A glutamate at the end of a β-strand offered a binder two kinds of partner at once: a charged side chain and a backbone available for hydrogen bonding. It belonged to the target, a DUF3887 domain-containing protein from Frigoribacterium, against which a series of nanobody (VHH) variants was ranked. Nothing was assayed, and all structures and effects on binding were model predictions.

The target sequence, possibly a single domain of the protein, was: MTATPTDLGARTEELFRLLADDDVAAVRSRMTPGTARALTPERLDGVWKQVVATTGPLRALRDTTATTRDGRNALARLLASRSTGTVVQTTLVHEAGEWTGRAAFDGQGRVTGLLIVEPGSTDLPF

The starting nanobody was: QVQLQESGGGLVQPGGSLRLSCAASGFTFSGKRMSWVRQAPGEGREWVSYISGSDGRTYYADSVKGRFTIARDNVKNTLYLLMDSLKSDDTAVYYCARFPFYYLSSTGVKGNGVWGQGTQVTVSS

Structure prediction before any mutation:
Amino acid sequence: MTATPTDLGARTEELFRLLADDDVAAVRSRMTPGTARALTPERLDGVWKQVVATTGPLRALRDTTATTRDGRNALARLLASRSTGTVVQTTLVHEAGEWTGRAAFDGQGRVTGLLIVEPGSTDLPF
Amino acid sequence: QVQLQESGGGLVQPGGSLRLSCAASGFTFSGKRMSWVRQAPGEGREWVSYISGSDGRTYYADSVKGRFTIARDNVKNTLYLLMDSLKSDDTAVYYCARFPFYYLSSTGVKGNGVWGQGTQVTVSS
């Protein structure tokens, strides 16, 4: 069953809510095996704690949209095979600031990567 | 590479004031958000204040609101923390910090926060 952009939007928002609830096991269960192996519970918890230490706890998610990976990095586009996977972007609204969150999915709707970056960041890996 | 260097800490009596500075280099400082974080003896790190890069809005932890002021000088690439009405509970090492991104994938976690070396603030009578 091919996930739609709306389905992946809901999954992305759920993913960040689970991370904010410290349910790293649920977060990892949505990832490919390779990604889950590399992103141990300790690593995920550590990243989220630094996000919270900077901007406080997550309060809301806004402006969730699906996009493609193509063309975001001119050199990567020139050198790499075109991906058909989906990238979903959302705004993480924290108590003391915002982050741009992105989730990358494979063709089966499994998470292959996450980004948590300053708003307006460019030259992103996806 | 990104470098942050704090200064301006010291020993001060309760009710006193200090101005901390953070010199930034190795990145385009203008338009980037910046934070002050502190760590008291035996405690974890505590967020103190944040200034937005995009609109200059400022945010403060409840424990310092009304007493501390964060500011930036984009010409000098310097972040400031103006601390008034200092209390013994404010005793800590103060760091300026920048957390630009986290990239998580099958290759692990990439990206990290950048901290200065910290500057000690001691409030005692």

Residues were numbered sequentially along each chain, without an antibody scheme. In the starting model, the binder's CDR3 ran along the target from Leu114 to that glutamate, Glu118, and reached across to a neighbouring helix. Each candidate was made from, and compared with, the best design so far, termed the current lead.

The CDR3 substitution p.Tyr102Leu was predicted to be severely damaging. The tyrosine had lain against target Val47, Gln50, Val51, Trp99 and Ile116, hydrogen bonding to Gln50 and pairing its backbone with Ile116. With leucine, the binder could not be placed reliably, suggesting that a smaller aliphatic group could not replace the ring and its hydroxyl.

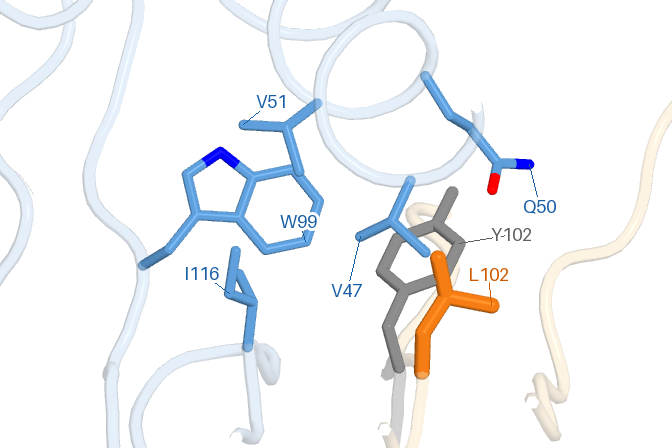
The p.Tyr102Leu substitution, with the old side chain in gray, the new in orange, and target Val47, Gln50, Val51, Trp99 and Ile116 in blue. Only one of the repeated predictions is pictured each time, with dashes for its possible hydrogen bonds; a bond that most other predictions lack is treated as absent in the text.

Also in CDR3, p.Gly108Leu was predicted to be highly damaging. The glycine had only grazed target Ala38, Leu39 and Arg43, yet its replacement left no dependable complex. The loop may have needed glycine's flexibility or lacked room for a side chain.

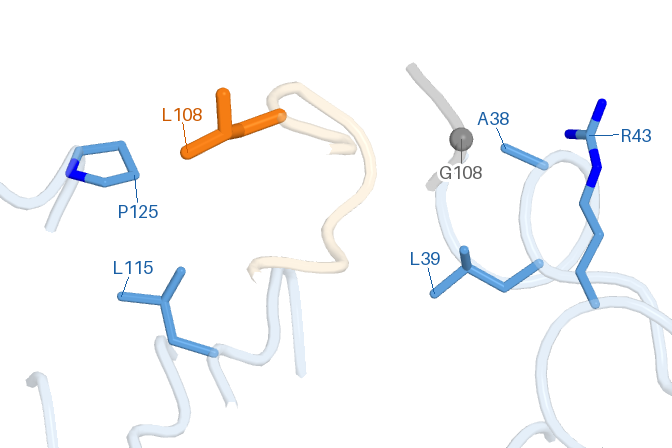
The p.Gly108Leu variant superimposed on the current lead's pose, near target Ala38, Leu39 and Arg43.

In CDR1, p.Arg33Asp was predicted to be strongly damaging. The arginine had formed a salt bridge with target Glu118, bonded to the Glu98 backbone and rested on Trp99. No credible binding mode remained, plausibly because aspartate brought a short, negative side chain to an acidic patch.

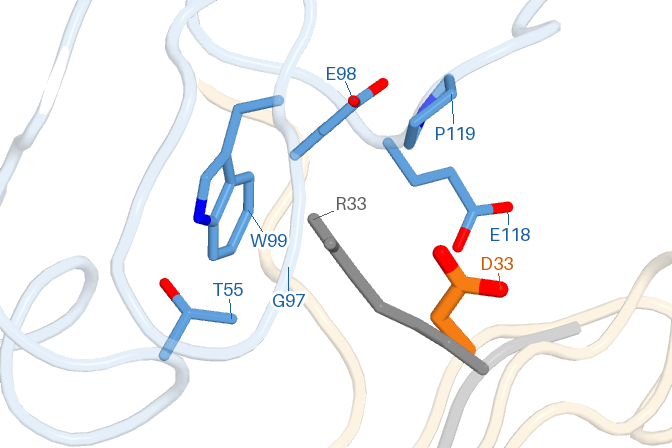
The p.Arg33Asp substitution beside target Glu98, Trp99 and Glu118.

The CDR3 candidate p.Pro100Leu was predicted to be tolerated, ranking about level with the current lead. Leucine preserved the backbone hydrogen bond to target Glu118, and binder Trp47 gained contact with target Glu95. Proline's rigidity thus seemed dispensable, but the substitution was not retained.

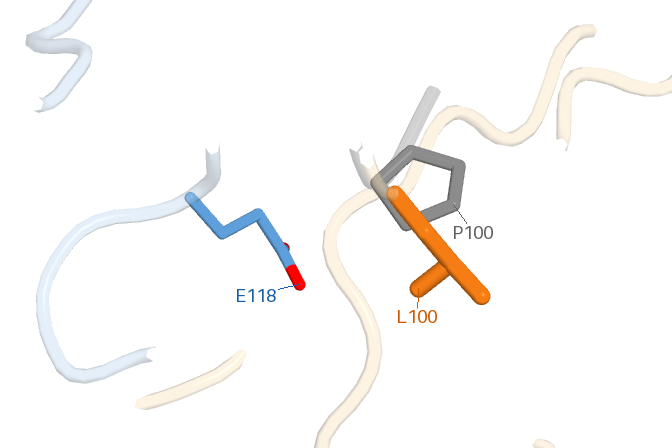
The p.Pro100Leu substitution beside target Glu118.

Together, p.Tyr102Ile and p.Ser105Ile in CDR3 were predicted to be severely damaging. They removed the ring lodged between the target's helix and strands and enlarged a serine that skimmed target Thr35, Thr112 and Gly113. The binder's placement became uncertain. Losing tyrosine might have sufficed, as it had with leucine, but the effects were not separated.

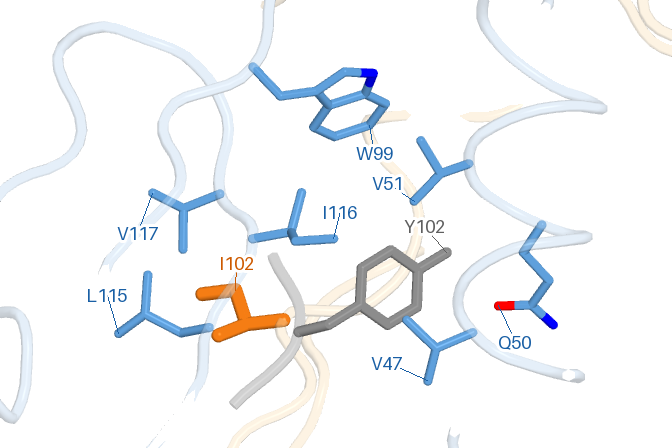
The p.Tyr102Ile substitution among target Val47, Gln50, Val51, Trp99 and Ile116.

Combining p.Tyr59His in CDR2 with p.Pro100Ala was predicted to be strongly advantageous, and this candidate became the current lead. Histidine met target Ala96 as tyrosine had, while alanine kept the backbone bond to Glu118 and added packing against it. Binder Ser35 gained packing and a hydrogen bond at target Thr54, and binder Val37 reached target Ala53. The nanobody may have settled closer to the helix, although neither substitution could be credited alone.

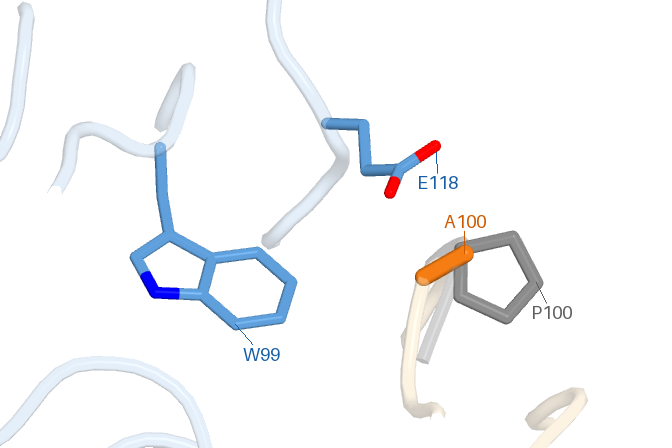
The p.Pro100Ala substitution beside target Trp99 and Glu118.

The pairing of p.Arg33Asn with the CDR3 substitution p.Phe101Trp was predicted to be highly damaging. Asparagine made no persistent contact in place of arginine's salt bridge and hydrogen bond. Phenylalanine had touched target Leu115, Val117 and Pro125, whereas tryptophan kept only Val117. Binder Ala100 also lost its hold on target Glu118, and new packing there by binder Phe99 apparently did not compensate.

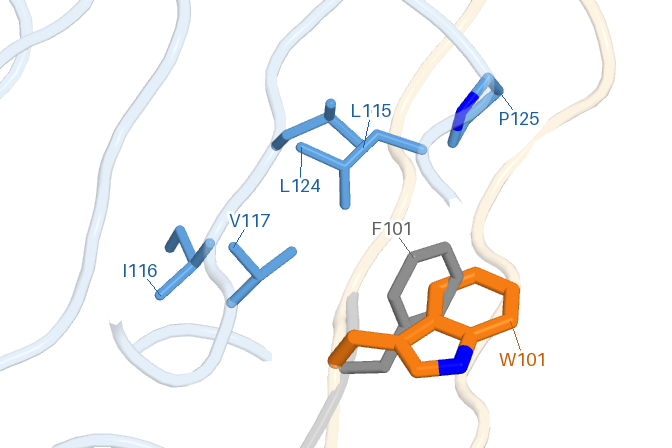
The p.Phe101Trp substitution near target Leu115, Val117 and Pro125.

Further along CDR3, p.Leu104Trp was predicted to be severely damaging. Leucine had nestled among target Leu39, Val47 and Leu114 while pairing its backbone with Leu114. The indole was probably too bulky for this hydrophobic recess, and no reliable complex emerged.

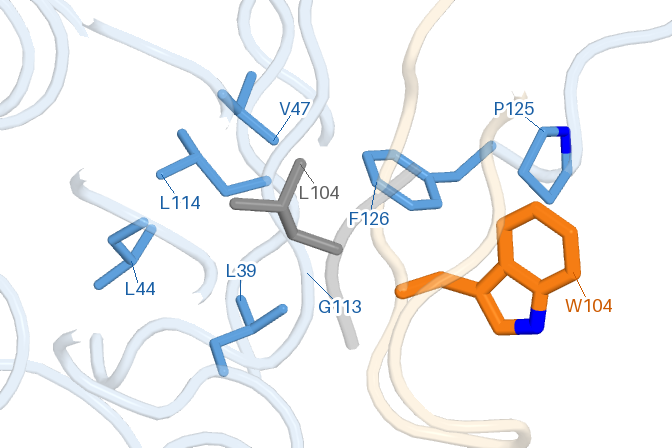
The p.Leu104Trp substitution among target Leu39, Leu44, Val47 and Leu114.

At the adjacent position, p.Tyr103Asp was predicted to be strongly damaging. Tyrosine had covered target Leu115, Pro125 and Phe126, a nonpolar surface presumably ill suited to a small carboxylate. With aspartate, the model found no convincing arrangement of the chains.

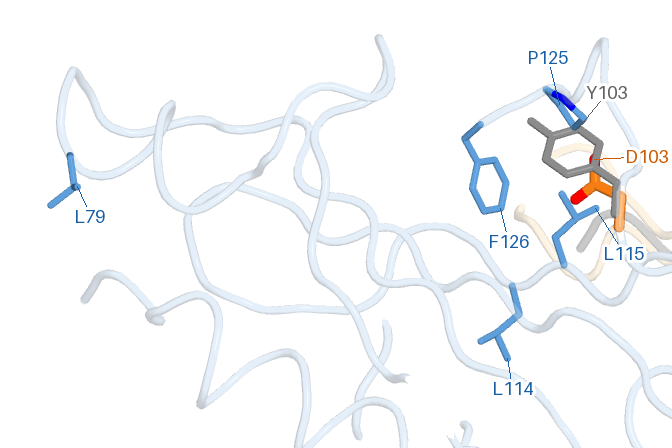
The p.Tyr103Asp substitution against target Leu115, Pro125 and Phe126.

The candidate carrying p.Ser105Asn was predicted to be damaging, though less severely. Both side chains brushed target Thr35, Ala38, Leu39, Thr112 and Gly113, but binder Arg33 lost its packing against target Glu118. The larger amide may have shifted the binder, although the local contacts showed no cause.

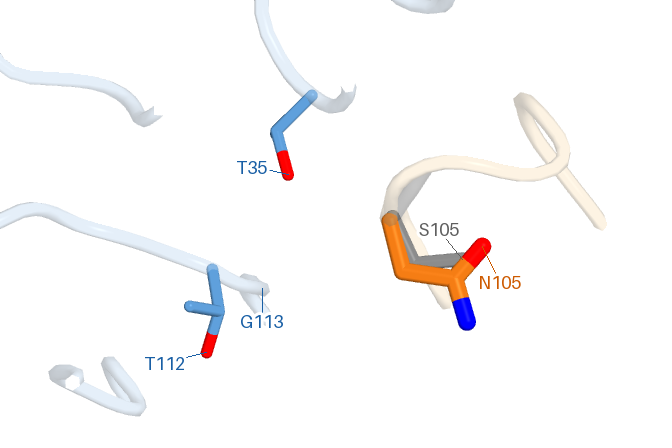
The p.Ser105Asn substitution near target Thr35, Thr112 and Gly113.

Introducing p.Arg33Val with p.Tyr50Phe in CDR2 was predicted to be highly damaging. Valine could not reproduce the salt bridge to target Glu118, and phenylalanine removed the hydroxyl from a ring lying on target Thr55 and Ala96. The complex could not be modelled with confidence. Arginine's loss seemed the likelier cause, but this candidate did not isolate it.

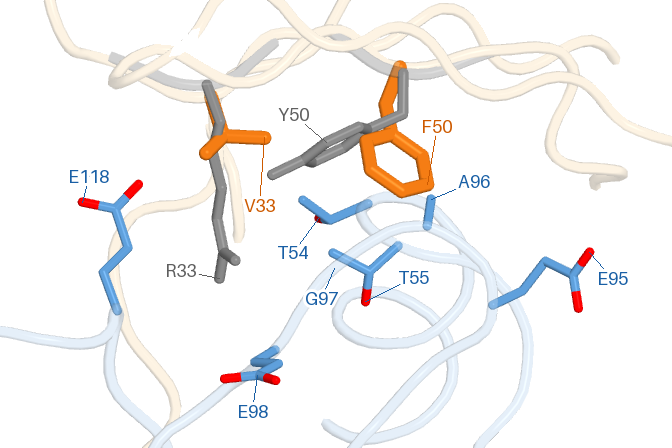
The p.Tyr50Phe and p.Arg33Val variant superimposed on the current lead's pose, near target Thr55, Ala96, Glu98 and Glu118.

On its own, p.Ala100Trp was predicted to be strongly advantageous, and it was carried forward. Like alanine, tryptophan lay against target Glu118 and bonded to its backbone, while binder Arg33 lost contact with target Trp99. The broad indole may have covered the glutamate more fully, but no new partner explained the size of the gain.

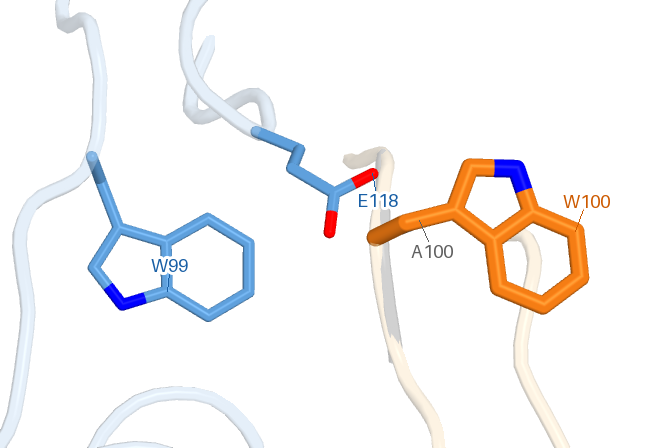
The p.Ala100Trp substitution beside target Trp99 and Glu118.

The reversion p.His59Tyr, joined by p.Trp100Lys, was predicted to be severely damaging. Tyrosine still met target Ala96, and lysine kept the backbone bond to Glu118 but lost the packing and formed no salt bridge. Binder Ser35, Trp47 and Trp115 also lost packing against target Thr54, Thr55 and Ala53, respectively. A positive charge near the glutamate thus appeared insufficient, although the reversion may have contributed.

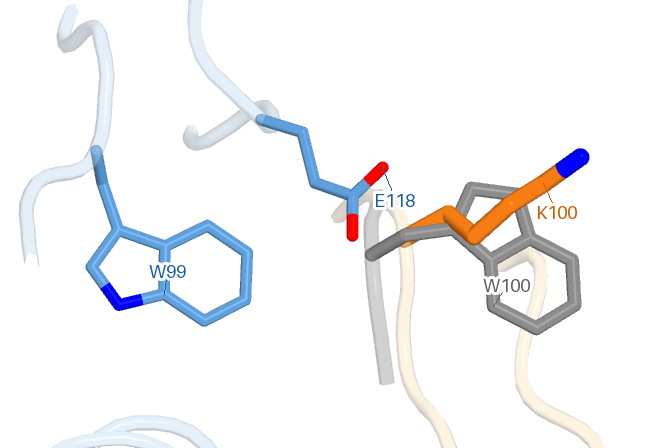
The p.Trp100Lys substitution beside target Trp99 and Glu118.

In CDR2, p.Tyr50Arg was predicted to be strongly damaging. Arginine retained tyrosine's contacts with target Thr55 and Ala96 and added hydrogen bonds to the Thr54 and Ala96 backbones. Binder Trp47 shifted from target Thr55 to Thr54, and binder Trp115 left target Ala53. The cost of burying a long, charged side chain may have outweighed the new bonds.

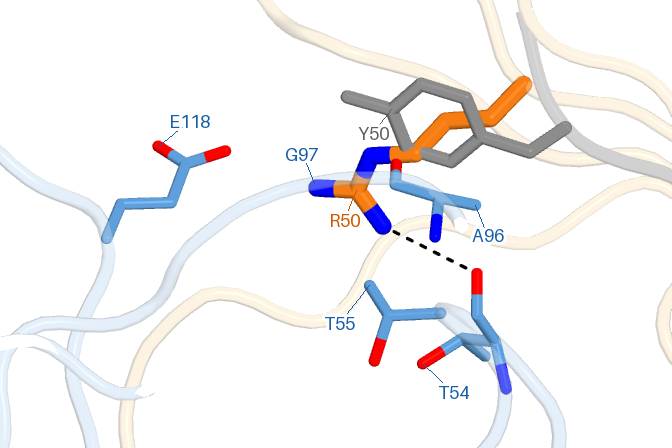
The p.Tyr50Arg substitution near target Thr54, Thr55 and Ala96.

At the same position, p.Tyr50Ala was predicted to be advantageous and entered the current lead. Alanine gave up tyrosine's packing and made only glancing contact with target Thr54 and Ala96. Binder Trp115 again left target Ala53, but binder Arg33 now rested on target Thr55 and Trp99, and binder Val37 on target Thr54. Removing bulk probably let these neighbours approach more closely.

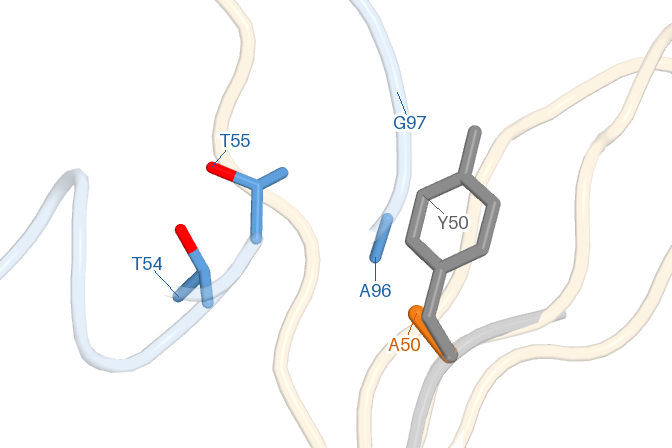
The p.Tyr50Ala substitution near target Thr54, Thr55 and Ala96.

The CDR3 substitution p.Val109Thr was predicted to be damaging. Both residues lay against target Arg43 and Val47, so the contacts did not distinguish them. Exchanging a methyl for a hydroxyl may have made a poorer match to the nonpolar part of this helix.

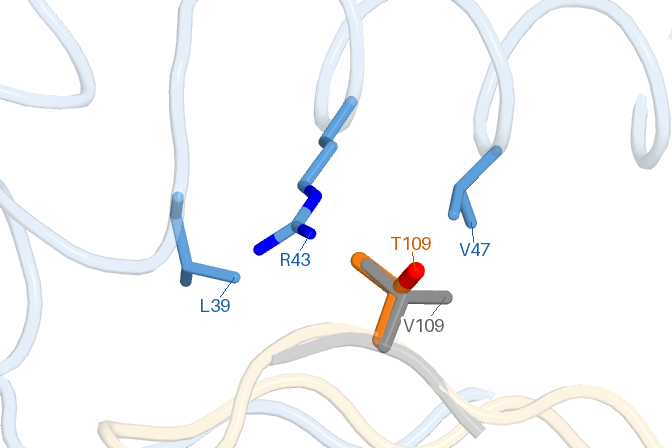
The p.Val109Thr substitution against target Leu39, Arg43 and Val47.

A candidate combining p.Arg33Gly and p.Val109Trp was predicted to be highly damaging. It removed the side chain that engaged target Thr55, Glu98, Trp99 and Glu118, and put a large ring where valine had met Arg43 and Val47. No trustworthy binding mode remained, and either substitution could have been responsible.

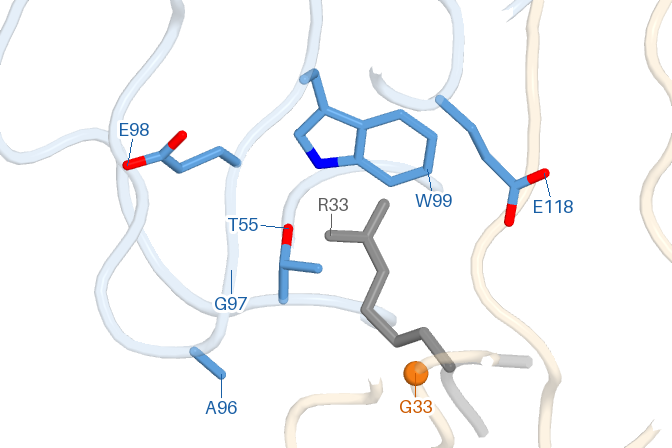
The p.Arg33Gly substitution near target Thr55, Glu98, Trp99 and Glu118.

The best design overall carried p.Tyr50Ala, p.Tyr59His and p.Pro100Trp. It ranked far above the start, and its interface was predicted with confidence.

Its sequence was: QVQLQESGGGLVQPGGSLRLSCAASGFTFSGKRMSWVRQAPGEGREWVSAISGSDGRTHYADSVKGRFTIARDNVKNTLYLLMDSLKSDDTAVYYCARFWFYYLSSTGVKGNGVWGQGTQVTVSS

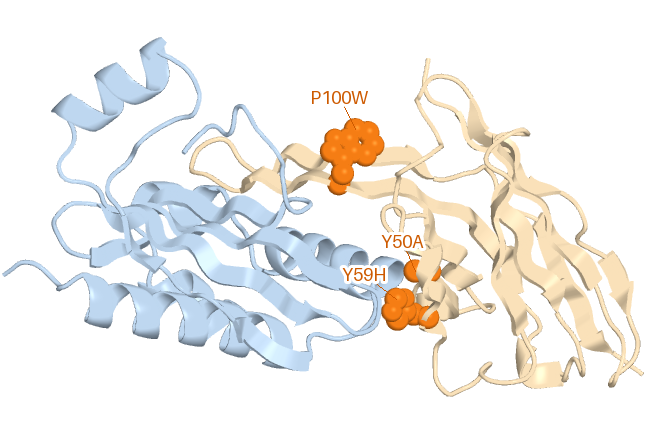
The whole final complex, with the target in pale blue, the binder in pale orange and side chains differing from the start as orange spheres.

Taken together, the predictions favored a binder whose CDR3 backbone paired with target Glu118, Ile116 and Leu114 through positions 100, 102 and 104. They favored tyrosine at 102 between helix and strands, an aromatic ring at 103 over target Leu115, Pro125 and Phe126, and moderately sized aliphatic residues at 104 and 109. Target Glu118 was best served by salt bridges from binder Arg33 and Arg98 and by packing from position 100, preferably tryptophan. A small residue at binder position 50 suited the surface around target Thr54 and Ala96, which binder Ser35, Val37, Trp47 and His59 covered, although the histidine's own contribution remained unresolved. The predictions argued against replacing binder Arg33 or Tyr102, enlarging positions 104, 105 or 108, placing arginine at 50 or aspartate at 103, and adding polarity at 109.